# A nanobody against the transcriptional regulator PuuR

The target is the HTH-type transcriptional regulator PuuR from Bacillota: MVRFMRNEKLYQLRRERGLSQVKVASAVGITQSAYAMIERGQRYPRKETMKKLADYFGLTVDELFFK

The starting nanobody, numbered sequentially along its chain: EVQLQASGGGLVQAGGSLRLSCAASGRTSDIIFMAWFRQAPGKEREFVTAINMIGGRTSYTDSVKGRFTISRDNAKNTVYLEMNSLKPEDTAVYYCATLRPGGDVLIDSAKGYSYWGQGTQVTVSS

Here is the predicted structure of the unmutated complex.
Amino acid sequence: MVRFMRNEKLYQLRRERGLSQVKVASAVGITQSAYAMIERGQRYPRKETMKKLADYFGLTVDELFFK
Amino acid sequence: EVQLQASGGGLVQAGGSLRLSCAASGRTSDIIFMAWFRQAPGKEREFVTAINMIGGRTSYTDSVKGRFTISRDNAKNTVYLEMNSLKPEDTAVYYCATLRPGGDVLIDSAKGYSYWGQGTQVTVSS
């Protein structure tokens, strides 16, 4: 019923590194379902999760979620 | 503490257009998402559209996609909802809202929003 804009930076980074959603989710301690919702733009994660994802990809939280 | 003021509602014929505004004041630096919800009589408040105020990403409920456009003016801390090709089923009170900071929330869920405007009535006649 709702169409979301994907987080393109997150999507591109994952795809460029050949990673599955399960792999990224596992690396930052969340479910694959939660990660999928974050990536497609439906879920706005907690700051702790934002930091873990940013650290995992070597970016700042601003670069990954707010730019 | 953020205050939101929605305006621009009115009575319009089917097929017509309206532009709603939502101006934010107070601690506006905390605003990340602004959204429009609507509520028809006897129904639950439903998600219409949202915009990320920083990156510009948008989302729309399917029933308004292609007819409604959300936009932002960050200099004025204001979002707009351009509503075109209006239908009688669009009749509702339209509320603007800002997302709860710091939580793990779904953009399309009213429970994820902590500050709400008063609402503006939109009535679409046949």

Every structure and binding outcome here comes from computational prediction, not measurement.

## CDR1 and CDR3 beside the target's R43 and Y44

F33H in CDR1 and L106G in CDR3 are predicted to make the binder far less potent than its parent, the starting design. In the parent, F33 rests against the target's Y44 and L106 against its R43. The variant has no reliable pose. Histidine is more polar and glycine has no side chain, so either could weaken the packing.

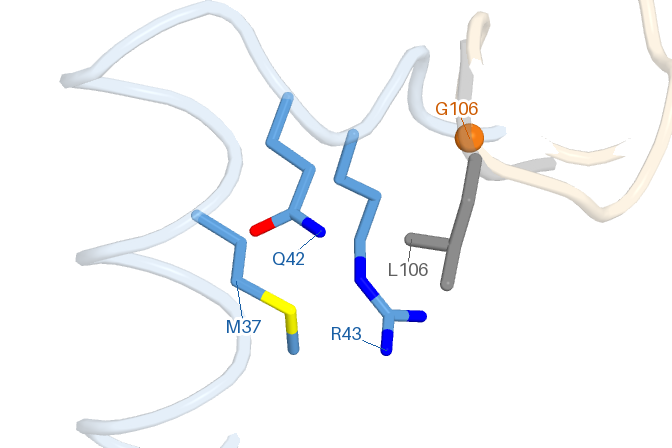
L106G laid onto the parent's pose near the target's M37, Q42 and R43, with the old side chain gray, the new residue orange and the target blue. Each close-up shows one of several predicted models, with close polar atoms joined by dashes; some don't hold up in repeat predictions, and the text doesn't count them.

Combining I32F (CDR1), T58D (CDR2), D104Y and I107L (both CDR3) hurts predicted binding badly. The parent's I32 touches the target's Y44, and D104 forms a salt bridge with its R43. T58 and I107 make backbone hydrogen bonds to the target's M5 and Q42, respectively. Tyrosine cannot replace the salt bridge, but with no dependable pose, no single mutation can be blamed.

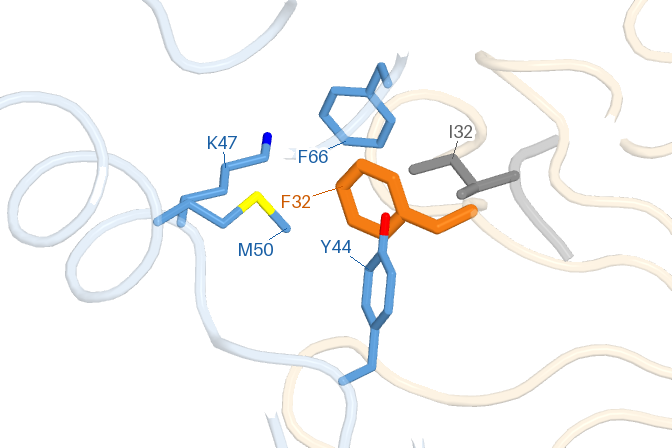
I32F with the target's Y44, K47, M50 and F66.

## CDR2 along the target's N-terminal strand

With R57W, the binder is expected to bind far less avidly. The parent's arginine lies across the target's M5 and N7, whereas the tryptophan variant finds no convincing placement. A broad, rigid ring is probably a poor substitute for a flexible chain with a polar tip.

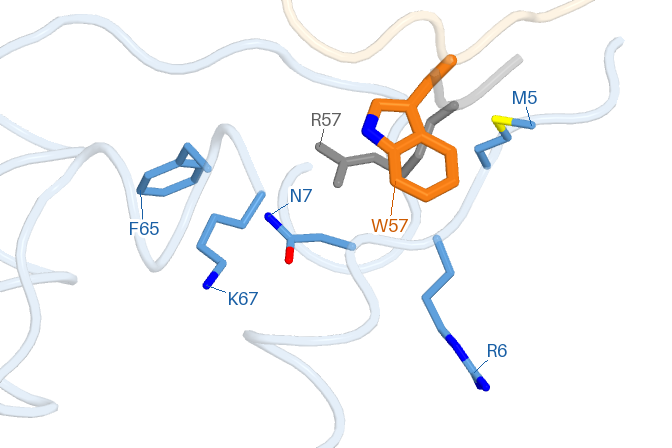
R57W with the target's M5, R6, N7, F65 and K67.

S59K also renders the modelled binder much less potent. S59 sits against the target's F4, between binder residues 58 and 60, whose backbones pair with the target's strand. The variant's pose is uncertain, and a long, charged lysine may simply not fit there.

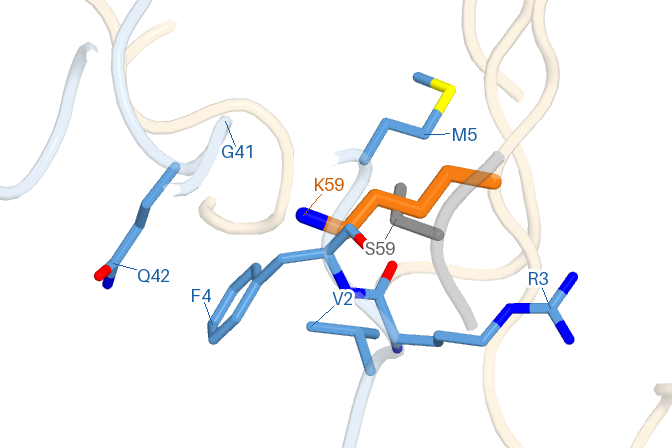
S59K beside the target's V2, R3, F4 and M5.

## The loops around the target's Y44

The CDR3 pair R100L and V105Y hurts computed binding. Binder position 100 has no steady target contact in either form. Y105 keeps the backbone hydrogen bond to the target's Y44 but loses valine's packing against it. The binder's R57 also trades its contact with the target's N7 for a hydrogen bond to the F65 backbone. Tyrosine may be too bulky, although R100L could contribute indirectly.

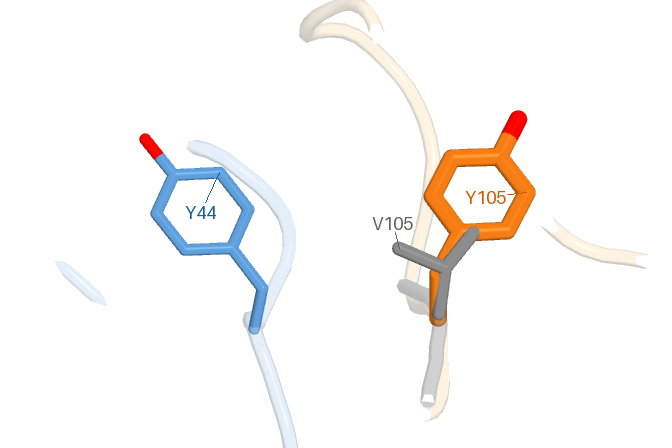
V105Y beside the target's Y44.

With L99G in CDR3, the binder should bind far less avidly, according to the prediction. L99 leans on the target's Y44, and the variant yields no trustworthy pose. Glycine removes hydrophobic bulk and frees the backbone, which may leave the loop poorly supported.

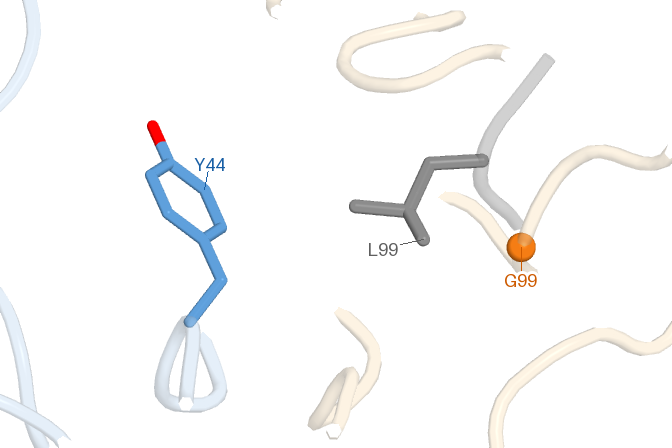
L99G beside the target's Y44.

Together, F33M (CDR1), S59A (CDR2), L99I and P101L (both CDR3) are predicted to make the binder more potent, and this variant becomes the parent. M33 and A59 keep their contacts with the target's Y44 and F4, respectively. I99 no longer touches Y44 steadily, suggesting that its bulk matters more than that contact. L101 reaches the target's F66, which proline did not.

The binder's N52 and R57 gain hydrogen bonds to Y44, and its D104 shifts its packing from the target's R43 to P45. The added hydrophobic and polar contacts plausibly help, but the credit belongs to the group.

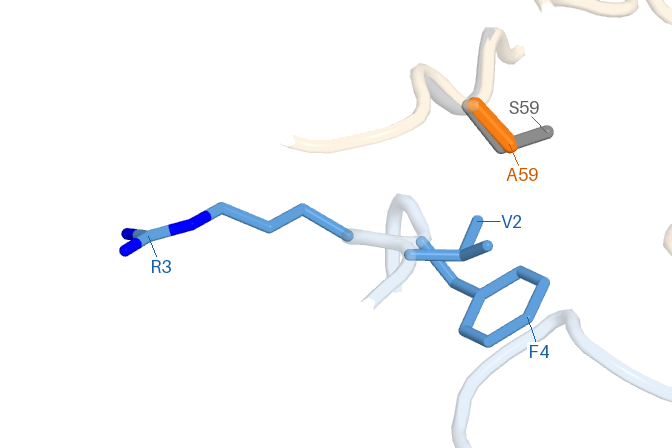
S59A with the target's V2, R3 and F4.

The CDR2 mutation R57H hurts predicted binding and is dropped. Histidine still touches the target's M5 but loses both the N7 contact and the hydrogen bond to Y44. With the tryptophan result, this suggests that the site needs arginine's combination of reach, flexibility and hydrogen-bond donors.

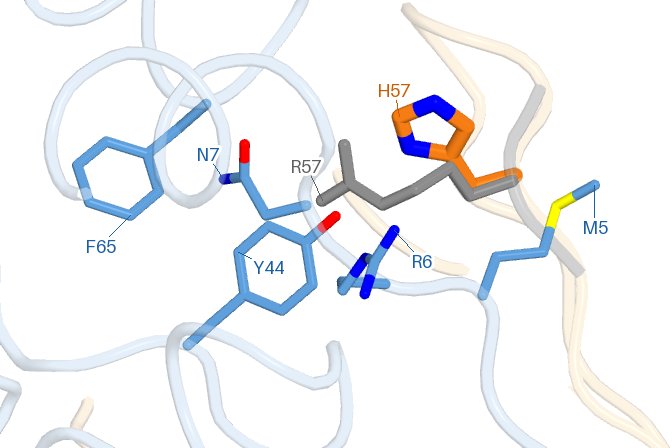
R57H with the target's M5, R6, N7, Y44 and F65.

## Packing on the target's F4, Y44 and F66

With I107V in CDR3, the modelled binder binds more avidly, and the mutation is kept. Like isoleucine, valine nestles against the target's F4, Q42 and Y44, with a backbone hydrogen bond to Q42. The neighbouring L106 loses its own Q42 contact. The smaller side chain may fit more comfortably, but the contacts do not explain the gain.

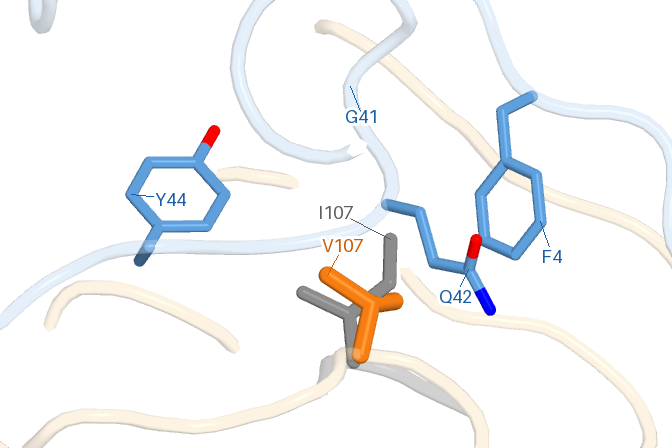
I107V among the target's F4, G41, Q42 and Y44.

I32L in CDR1 is predicted to raise potency and is also carried forward. Both isomers touch the target's Y44 and F66. The binder's K65 moves away from the like-charged target R3, while its L101 loses contact with the target's M50. Leucine's branching may suit the two rings better, though the contacts leave the reason open.

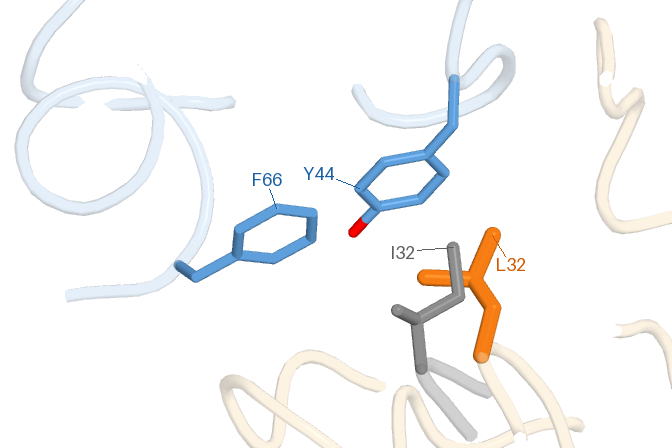
I32L against the target's Y44 and F66.

Combining L32G (CDR1), I54V (CDR2), V107P and D108E (both CDR3) severely hurts computed binding, and no reliable pose emerges. The first two mutations trim side chains that cover the target's F66. Proline lacks the amide hydrogen that V107 may use to pair with the target's Q42. Glutamate lengthens D108, which touches the target's V2 and F4 and hydrogen-bonds to Q42. Any of these could be costly.

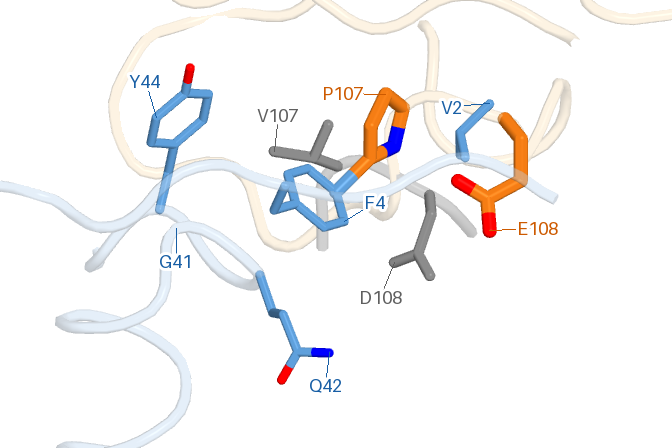
V107P and D108E with the target's V2, F4, G41, Q42 and Y44.

With the reversions A59S and L101P, the binder is expected to bind less avidly, so the parent stands. Serine still meets the target's F4, but proline gives up the F66 contact, and the binder's K65 again approaches the target's R3. At least one of A59 and L101 therefore seems useful, with leucine's contact the more visible explanation.

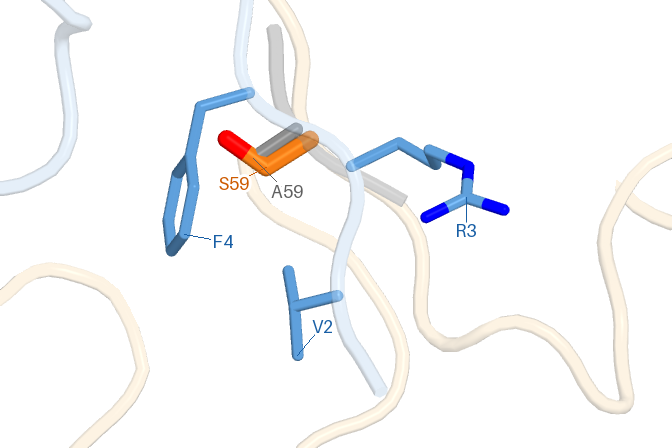
A59S with the target's V2, R3 and F4.

## Around the target's G41 to R46 loop

M33L in CDR1 and G103F in CDR3 make the binder more potent in the prediction, giving a new parent. L33 keeps the contact with the target's Y44, while F103, like glycine, only grazes Y44, P45 and R46. The binder's N52 now packs against the target's F66, and L101 regains M50. The improvement comes despite losing T58's backbone bond to the target's M5 and bringing the binder's K65 near R3 again. The effect may be indirect, through loop positioning.

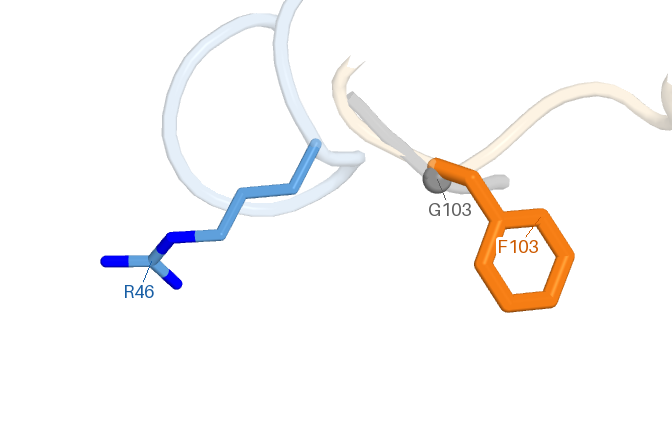
G103F near the target's R46.

N52Y in CDR2 hurts predicted binding severely and is discarded. Asparagine hydrogen-bonds to the target's Y44 and touches F66. Tyrosine instead packs against Y44 and bonds to the target's G41 backbone. The binder's T58 recovers its bond to M5, but R57 loses its bond to the target's F65 backbone, L101 leaves M50, and G102 loses its backbone bond to K47. The large ring seems to displace the surrounding loops.

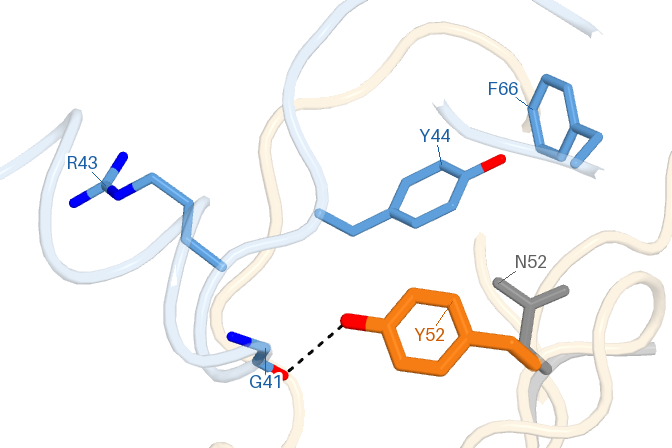
N52Y with the target's G41, R43, Y44 and F66.

With F103G and L106Y in CDR3, the modelled binder binds less avidly, and the parent stays. Y106 keeps leucine's packing on the target's R43, adds a hydrogen bond to it and reaches M37. Position 103 remains peripheral. The binder's T58 regains the target's M5 and L101 touches K47, but L33 loses Y44 and N52 loses F66. Those aromatic contacts may outweigh the additions, though neither mutation is isolated.

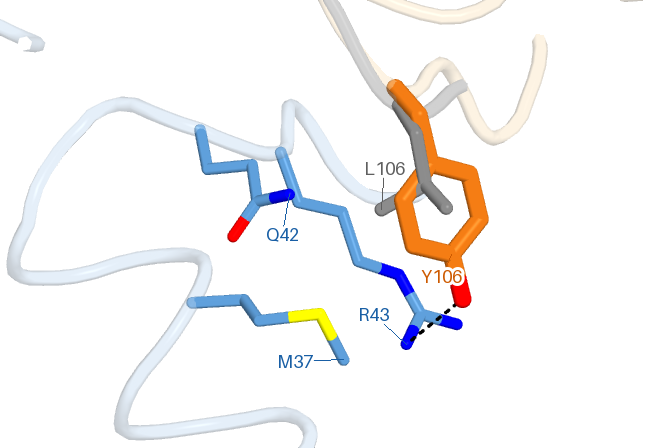
L106Y with the target's M37, Q42 and R43.

R57M in CDR2 and D104L in CDR3 are predicted to leave the binder far less potent, and are not kept. The parent's R57 hydrogen-bonds to the target's Y44 and F65 backbone, while D104 pairs with its R43. The variant has no dependable pose. Neither hydrophobic replacement can make those polar interactions, which probably accounts for the loss.

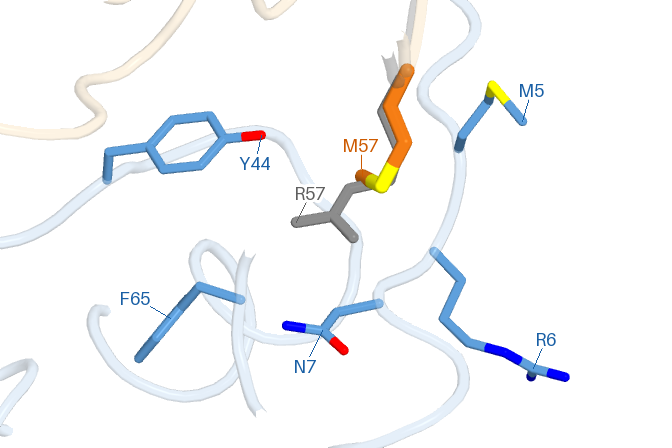
R57M laid onto the parent's pose, with the target's M5, R6, N7, Y44 and F65.

## The whole interface

The best design carries I32L, F33L, S59A, L99I, P101L, G103F and I107V. It has a confidently modelled interface and is predicted to bind far better than the starting nanobody.

Its sequence: EVQLQASGGGLVQAGGSLRLSCAASGRTSDILLMAWFRQAPGKEREFVTAINMIGGRTAYTDSVKGRFTISRDNAKNTVYLEMNSLKPEDTAVYYCATIRLGFDVLVDSAKGYSYWGQGTQVTVSS

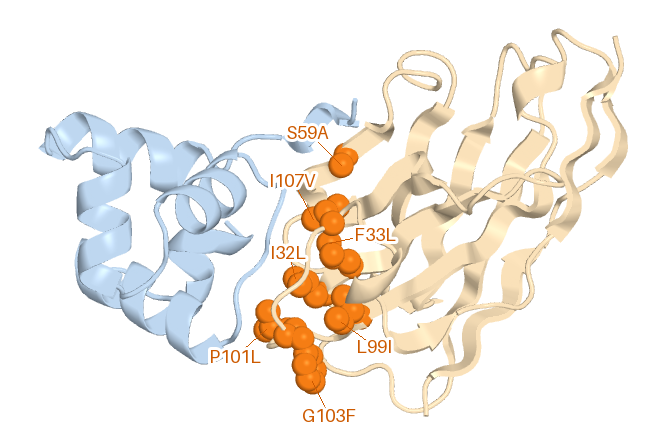
The final complex, with the target pale blue, the binder pale orange and side chains that differ from the start as orange spheres.

The predictions favor medium-sized aliphatic side chains around the target's Y44 and F66: leucine at binder positions 32, 33 and 101, alongside the original I54. Near the target's F4, they favor a small residue at 59 and valine at 107.

The favored polar partners are N52 and R57 for the target's Y44, and D104 for its R43. The best design also retains backbone pairing from binder residues 60 and 62 to the target's N-terminus, and from 102, 105 and 107 to its K47, Y44 and Q42.

The predictions argue most clearly against rings at 52 or 57, lysine at 59 and glycine at 99. Glycine at 32 or 106, proline at 107 and loss of the acid at 104 are also suspect, though each appears only alongside other mutations.